Q: A tryptophan sits on a strand of the target, an acyl-CoA thioesterase from unclassified Enterovirga. What does a nanobody need to bind around it?

The target sequence is MNGHVNNAVFAAMAESGRVNLFRTRLGDDERGETFWVIAKLTIEFKSELYYPGRVRTGTWIRHLGRSSLGLAQIIERDDGGVAATAEAVCVQMSRATRRPEPFSDARRRLANELLRSDPST

The starting nanobody is QVQLVESGGGLVQAGGSLRLSCAASGSIFKILLMGWYRQAPGKQREVVATSLLNPGTKYADSVKGRFTISRDNDKNTVDLQMNNLKPEDTADYYCRAIILTRSQGIVDYWGQGTQVTVSS

Computed backbone of the complex, before any changes:
Amino acid sequence: MNGHVNNAVFAAMAESGRVNLFRTRLGDDERGETFWVIAKLTIEFKSELYYPGRVRTGTWIRHLGRSSLGLAQIIERDDGGVAATAEAVCVQMSRATRRPEPFSDARRRLANELLRSDPST
Amino acid sequence: QVQLVESGGGLVQAGGSLRLSCAASGSIFKILLMGWYRQAPGKQREVVATSLLNPGTKYADSVKGRFTISRDNDKNTVDLQMNNLKPEDTADYYCRAIILTRSQGIVDYWGQGTQVTVSS
């Protein structure tokens, strides 16, 4: 039936959730010296999503590396149905060197708190 | 592995109440979502209520105001209080949990189901 959300839109919804986590929970990058790249994204489509339906995306840290985050995500419909789940690996990069940039002590501390103590907040 | 066990189903008169309970056990890192689904004979399984984030509950329109989902993250349980039951609520009720495990990542678990029958 027309009105189905295509697969590319799920990737955008997942990205929006990750960007929100980076901006609101991992401290400011006020100097603009780093940026994020996605190294891996796996999406499992669980049920159909129809326009103009709204969703929300939950995003949790599953793994904390030196310059990388493993993330788990759920895309939930307005009625509570699960539209998709996703797993991602994101790498913090230096703008100056264009190489992976280890997390600052402050950012690492915030990420570690989310890894250990945020099951449902 | 993770197991979901439901309880609390049965036969009840229209207008009555039941409380369903589901407990998750096993190798759990985080429970990302717990919820209740139902399937009436000859129909597709449908979502009834979910708990994604505190206080992030969602309900199917047909049960709003009558059903209340509650989740206990210390006990890894989710309950469904069903009030003012109607014959249309007759179904098998299934617990669902989407769980982050350390070894397998995100895994989607379903319980075996518990029957609710509402007589008129």

A: The binder's CDR1 and CDR2 loops meet that tryptophan, Trp60, and nearby target Ile74, while CDR3 covers target Ala72, Val82 and Thr85. All structures and binding effects here are a prediction model's plausible guesses, not measurements. Each mutant of the binder is compared with the parent sequence, the best design so far.

Q: Binder Lys30 hydrogen-bonds to the target's Leu115 backbone and touches its Pro119, while binder Asp108 forms a salt bridge with target Lys46. Does Lys30Gly/Asp108Asn compromise recognition?

A: Yes, predicted recognition is severely compromised, and the parent sequence stays. No reliable pose emerges. Removing two polar anchors may be responsible, but their effects cannot be separated.

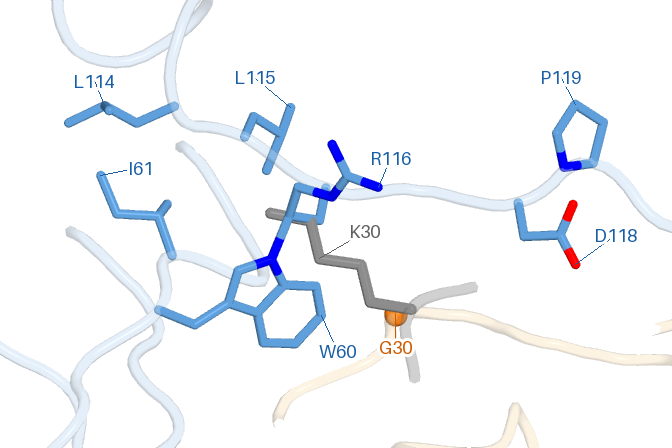
Lys30Gly near target Leu115 and Pro119, with the old side chain gray, the new residue orange and target residues blue. Only one of the repeated predictions is pictured each time, with dashes for its possible hydrogen bonds; the text counts only contacts that most of the models share.

Q: Binder Tyr59 only grazes target Asp79. Is binding increased, decreased or unchanged with Tyr59Arg?

A: Essentially unchanged in the prediction, so it is not kept. Arginine also just grazes Asp79, suggesting a peripheral position. Contacts gained elsewhere, including a salt bridge from binder Lys58 to target Glu76, bring no clear benefit.

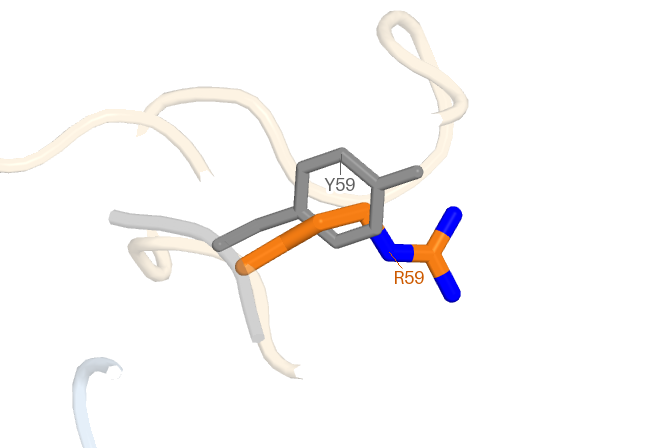
Tyr59Arg, with no target residue close enough to draw.

Q: Binder Pro55, in CDR2, has no consistent contact with the target. Is Pro55Tyr predicted to improve on the parent sequence?

A: Yes, it is a predicted improvement and is carried forward. Tyrosine lies against target Arg56, Gly58 and Trp60 and hydrogen-bonds to the target's Thr59 backbone, while its own backbone bonds to Arg56. It probably helps both by reaching an unused stretch of strand and by supplying the backbone NH that proline lacks.

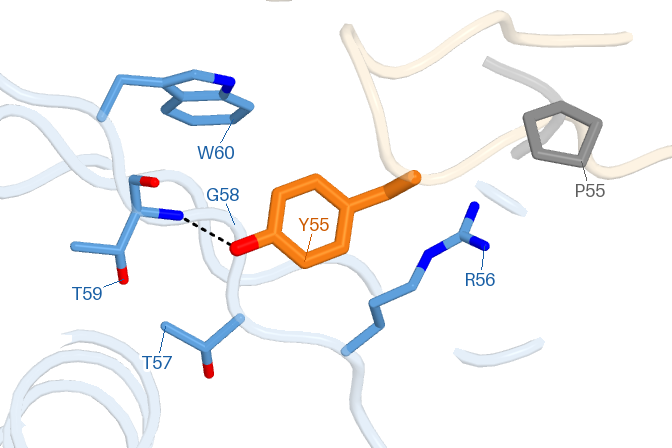
Pro55Tyr beside target Arg56, Gly58, Thr59 and Trp60, with the old binder laid onto the new pose.

Q: Binder Thr50 hydrogen-bonds to target Glu76 and touches target Gly80, and binder Leu52 rests on target Arg56, Trp60 and Ile74. Is it true that Thr50Asp/Leu52Asn binds more poorly?

A: Yes, predicted binding is far poorer, and the pair is dropped. The binder cannot be placed with confidence. Aspartate may repel Glu76, and asparagine may suit the hydrophobic patch badly, but neither is tested alone.

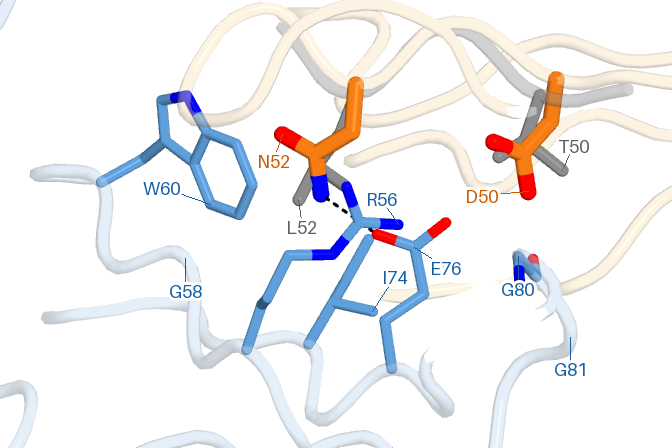
Thr50Asp/Leu52Asn near target Trp60, Ile74, Glu76 and Gly80.

Q: Binder Asn54, in CDR2, lightly brushes target Trp60. Does Asn54Leu undermine what the parent sequence does well?

A: Yes, it greatly undermines predicted binding and is not kept. Leucine gains contacts with target Arg56, Thr57, Gly58, Glu76 and Thr121, but the pose shifts. Binder Thr50 loses its bond to Glu76, and binder framework residue Val47 leaves target Asp79 and Gly80. The local gains apparently cost the wider fit.

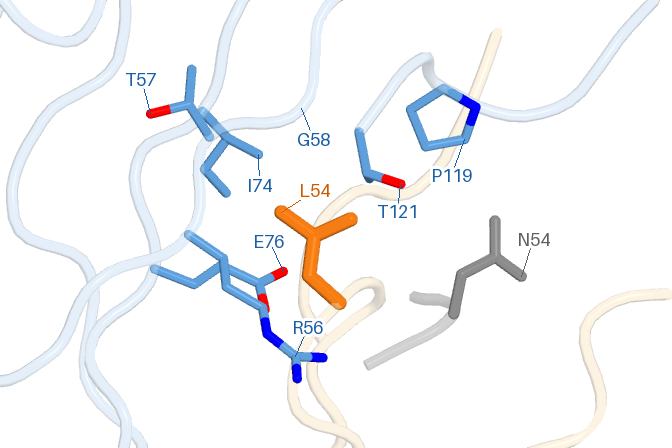
Asn54Leu near target Arg56, Gly58 and Glu76, with the old binder laid onto the new pose.

Q: Binder Ile28 makes no lasting contact, and binder Gly56 just reaches target Arg56. Does Ile28Val/Gly56Leu compromise recognition?

A: Yes, modelled recognition is much worse, so both are discarded. There is no dependable pose to inspect. Leucine might crowd the CDR2 turn, though the valine could also contribute.

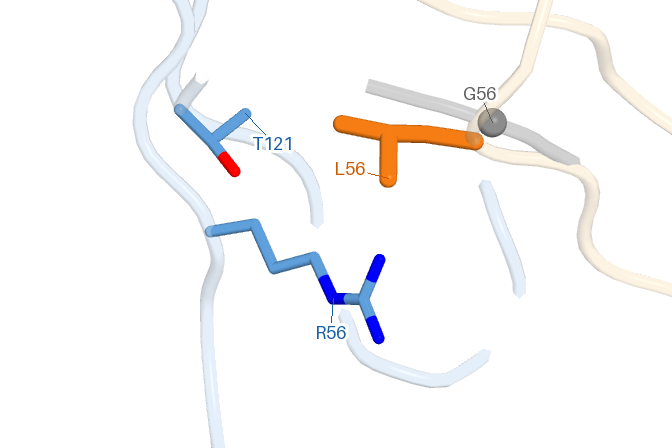
Gly56Leu near target Arg56 and Thr121.

Q: Binder Tyr55 lies along the target strand from Arg56 to Trp60. How would you classify the effect of Tyr55Arg?

A: Predicted binding is about unchanged, and tyrosine stays. Arginine keeps the bonds to target Arg56 and Thr59 and the contact with Trp60. It adds a salt bridge to target Asp118, perhaps offset by approaching the positive target Arg25. An aromatic ring seems optional here.

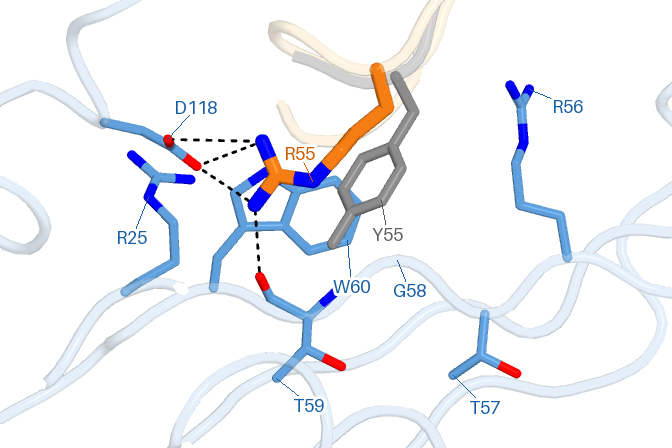
Tyr55Arg among target Arg25, Arg56, Trp60 and Asp118.

Q: Binder Gly105, in CDR3, skims target Arg62 and Glu87. Is Gly105His an improvement?

A: No, it is predicted to be roughly equal and is not adopted. Histidine hydrogen-bonds to Glu87, and its neighbours gain backbone bonds. However, binder Leu100 leaves target Ala72 and binder Arg102 loses its backbone bond to Arg62, so gains and losses may cancel.

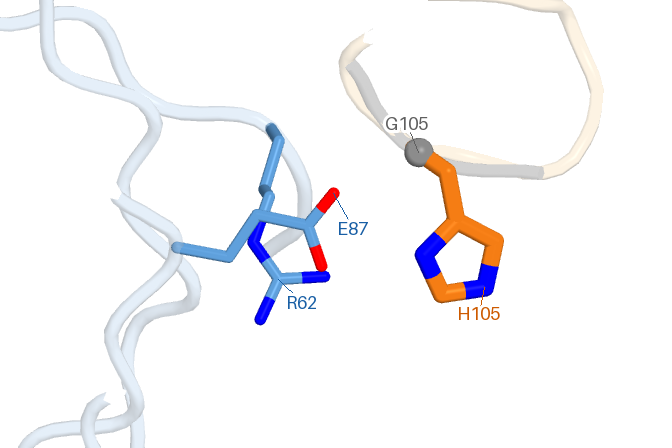
Gly105His beside target Arg62 and Glu87.

Q: Binder Leu53 holds target Trp60 through packing and a backbone hydrogen bond, while binder Asn54 only brushes it. Does Leu53Ile/Asn54Leu bind more poorly than the parent sequence?

A: Yes, computed binding is weaker, and the pair is dropped. Both new residues touch Trp60 and make backbone bonds to target Glu76, but the pose shifts. Binder Phe29 leaves target Leu115, and binder Thr50 loses Glu76. The resemblance to Asn54Leu alone suggests that leucine drives the shift.

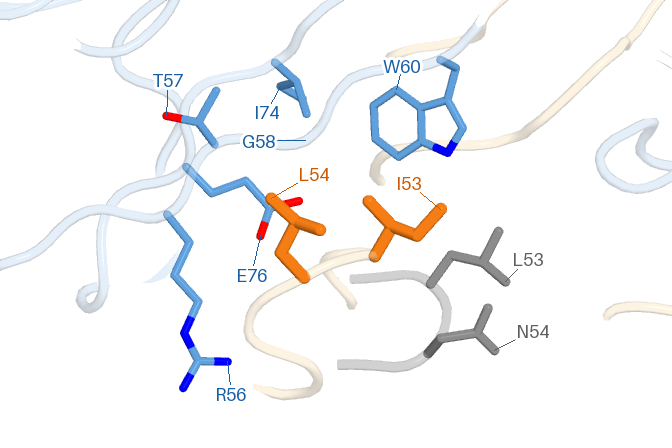
Leu53Ile/Asn54Leu near target Arg56, Trp60 and Glu76, with the old binder laid onto the new pose.

Q: Binder Phe29 leans on target Leu115, and the backbone of binder Arg102 bonds to target Arg62. Does Phe29Tyr/Arg102Gly undermine the interface?

A: No, it keeps pace in the prediction, though the parent sequence stays. Tyrosine hydrogen-bonds to the Leu115 backbone, and glycine makes no stable contact. The arginine appears dispensable, at least in this pairing.

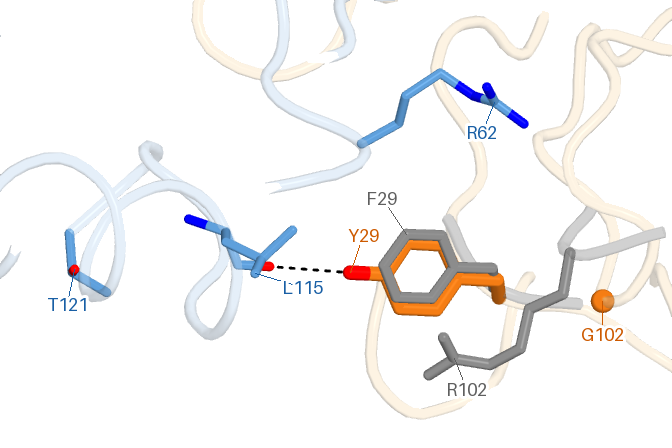
Phe29Tyr/Arg102Gly with target Arg62, Leu115 and Thr121.

Q: Binder Gly56 sits at the fringe of target Arg56. Does Gly56Ser compromise recognition?

A: No, predicted recognition is essentially unaffected, and glycine stays. Serine bonds to Arg56 through both backbone and side chain, while binder Tyr55 loses its backbone bond there. This looks like an exchange of bonds with little net gain.

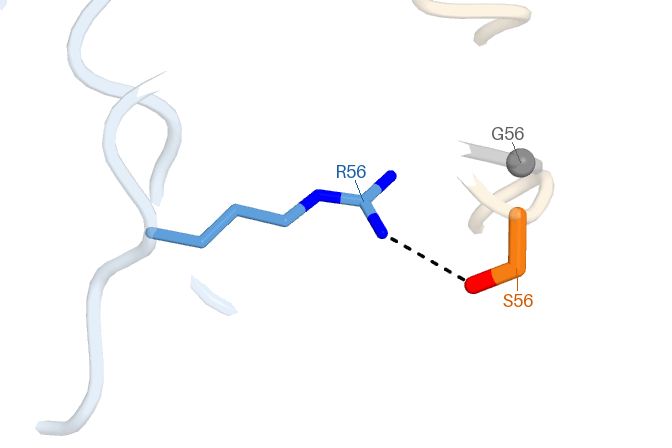
Gly56Ser beside target Arg56.

Q: Binder Gly105 has only glancing contact with target Arg62 and Glu87. Is binding increased, decreased or unchanged with Gly105Gln?

A: Sharply decreased in the prediction, so it is rejected. Glutamine merely grazes Glu87, and binder Lys58, Leu100 and Arg102 lose contacts. Histidine shares the last two losses, so its compensating bonds may be the difference, but the contacts do not fully explain so large a drop.

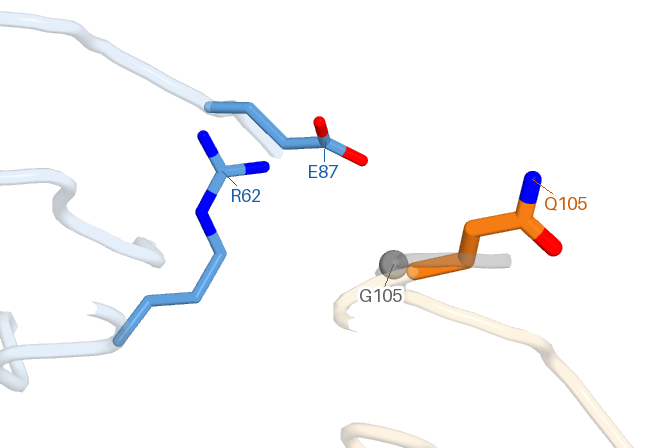
Gly105Gln beside target Arg62 and Glu87.

Q: Binder Leu32 covers target Trp60 and Ile74, and binder Ile106 covers target Ala72, Thr85 and Glu87. Is Leu32Asn/Ile106Tyr predicted to be an improvement?

A: No, it is a predicted step backward and is not kept. Tyrosine adds contacts with target Gln73 and Ile74, but asparagine retains only Trp60. Lost hydrophobic packing at binder position 32 is a plausible cause, although tyrosine's bulk could also matter.

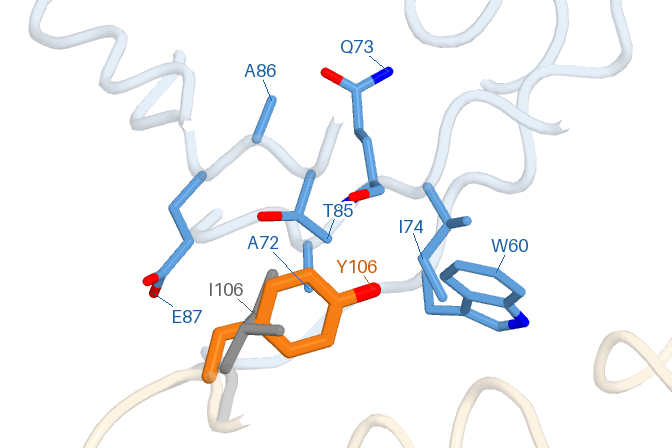
Ile106Tyr near target Ala72, Gln73, Ile74, Thr85 and Glu87.

Q: Binder Leu33 skims target Ile74, Glu76 and Val82, while binder Ile106 rests on the strands bearing target Ala72 and Thr85. Does Leu33Gly/Ile106Phe undermine the parent sequence?

A: Yes, expected binding falls steeply, and neither is retained. No trustworthy pose results. Glycine could loosen CDR1, or phenylalanine could crowd the strands, and this mutant cannot distinguish the two.

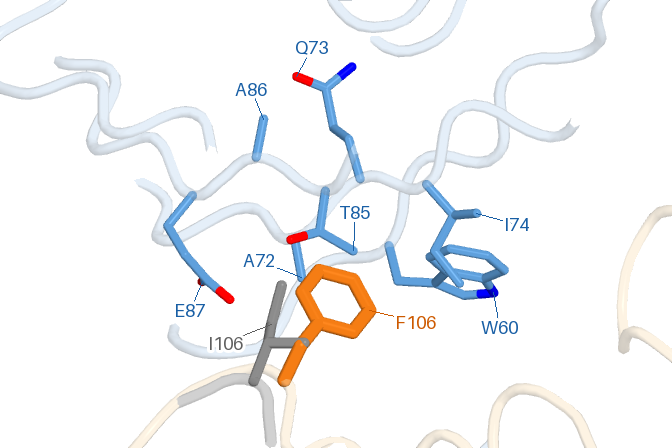
Ile106Phe near target Ala72, Thr85 and Glu87.

Q: Binder Ile106 touches target Ala72, Thr85 and Glu87. Does Ile106Leu alone compromise recognition?

A: No, modelled recognition is about the same, and isoleucine stays. Leucine touches the same residues, suggesting that either aliphatic shape fits. Binder Arg102 loses its backbone bond to target Arg62 without evident cost.

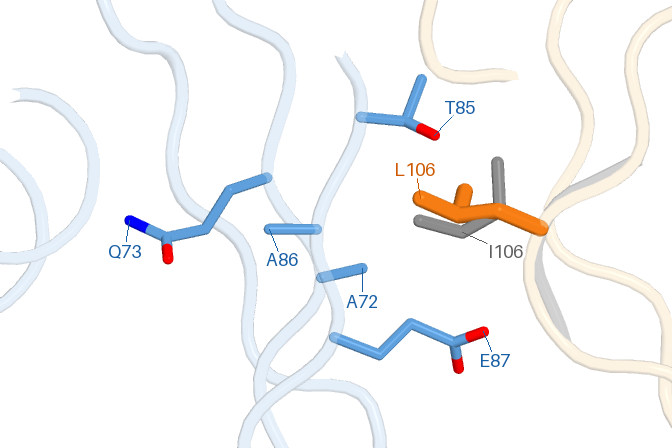
Ile106Leu beside target Ala72, Thr85 and Glu87.

Q: Binder Leu33 scarcely reaches target Ile74, Glu76 and Val82, and binder Arg102 has that backbone bond to target Arg62. Is it true that Leu33Tyr/Arg102Tyr binds more poorly?

A: No, it is predicted to bind more strongly and becomes the parent sequence. Binder Tyr33 hydrogen-bonds to the target's Gly80 backbone and presses against Val82, whereas binder Tyr102 has no consistent contact. Elsewhere, binder Asn54 meets target Pro119 and binder Lys58 bonds to the target's Asp78 backbone, though binder Thr50 loses its bond to Glu76. Tyr33's reach into the target loop is a possible explanation, but the credit belongs to the pair.

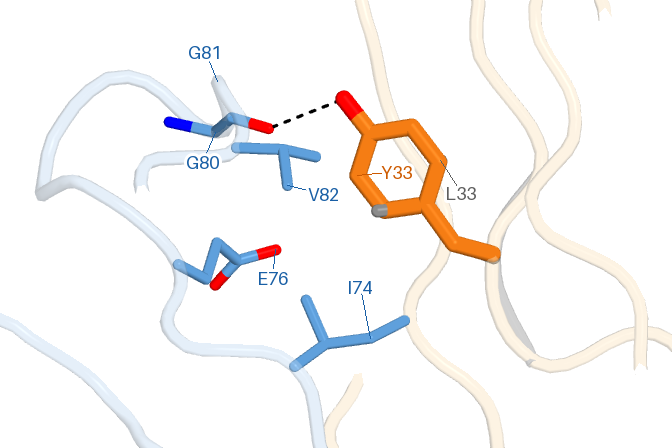
Leu33Tyr near target Glu76, Gly80 and Val82.

Q: Binder Thr50 now rests only on target Gly80. Does Thr50Tyr undermine the interface?

A: Yes, predicted binding weakens, so threonine stays. Tyrosine keeps Gly80 and hydrogen-bonds to target Glu76, but binder Leu52 loses target Arg56 and Ile74, and binder Val47 loses target Asp79. Binder Lys58 also nears the like-charged target Arg54. The large ring probably disturbs its neighbours' packing.

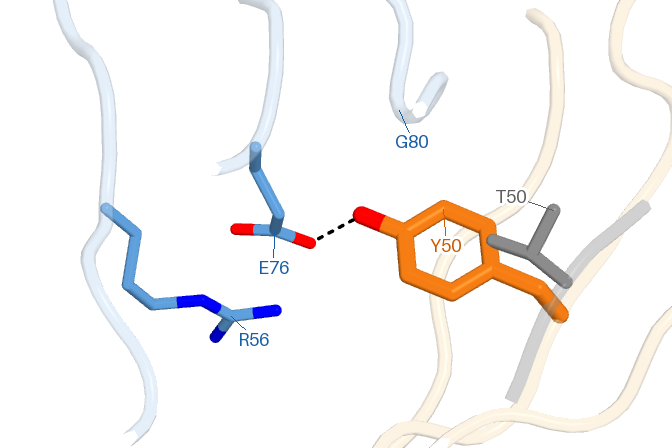
Thr50Tyr near target Arg56, Glu76 and Gly80.

Q: Binder Asn54 touches target Pro119, and binder Arg96, in CDR3, lies against target Val82. Does Asn54Leu/Arg96Asp compromise recognition?

A: Yes, predicted recognition is compromised, and the pair is dropped. Leucine only brushes target Trp60, Ser117 and Pro119, and the shorter aspartate loses Val82. Either could contribute, though every mutant containing Asn54Leu fares worse.

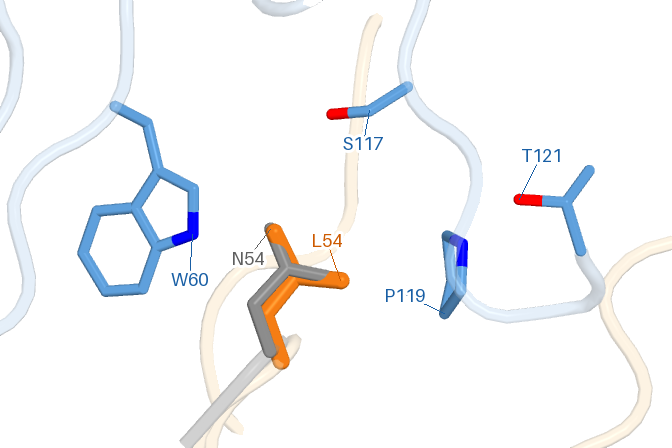
Asn54Leu near target Trp60, Ser117 and Pro119.

Q: Which design is best overall?

A: The one carrying Leu33Tyr/Pro55Tyr/Arg102Tyr, which has a confidently modelled interface and is predicted to bind better than the start.

Its sequence is QVQLVESGGGLVQAGGSLRLSCAASGSIFKILYMGWYRQAPGKQREVVATSLLNYGTKYADSVKGRFTISRDNDKNTVDLQMNNLKPEDTADYYCRAIILTYSQGIVDYWGQGTQVTVSS

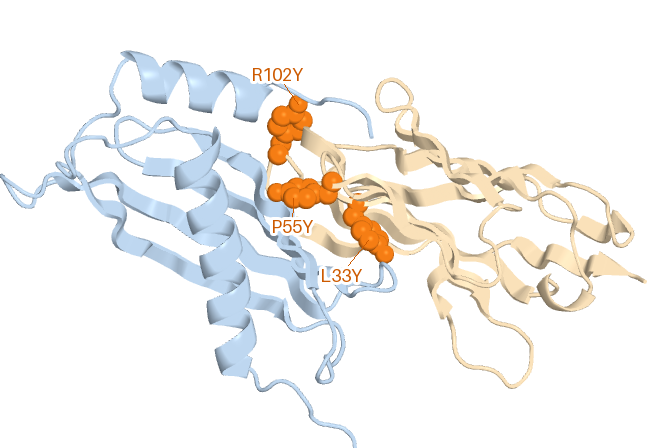
The final complex, with the target pale blue, the binder pale orange and side chains that differ from the start as orange spheres.

Q: What does this target want from a binder?

A: The predictions favor hydrophobic cover for target Trp60 and Ile74, supplied by binder Leu32, Leu52 and Leu53. Binder position 55 suits tyrosine or arginine, which reach Trp60 and hydrogen-bond along its strand. In CDR3, binder Ile98, Leu100 and isoleucine or leucine at 106 extend the aliphatic surface. Around this core, the favored binder keeps polar contacts through its Lys30, Lys58 and Asp108, and pairs tyrosines at 33 and 102, with only the former steadily touching the target.

The predictions disfavor leucine at binder position 54, tyrosine at 50 and glutamine at 105. Less certainly, because these substitutions come in pairs, they disfavor asparagine at 32 or 52, aspartate at 50 or 96, glycine at 33, leucine at 56, aromatic rings at 106, and removing the charges at 30 and 108. Extra hydrogen bonds often bring no predicted gain when existing contacts are lost in exchange.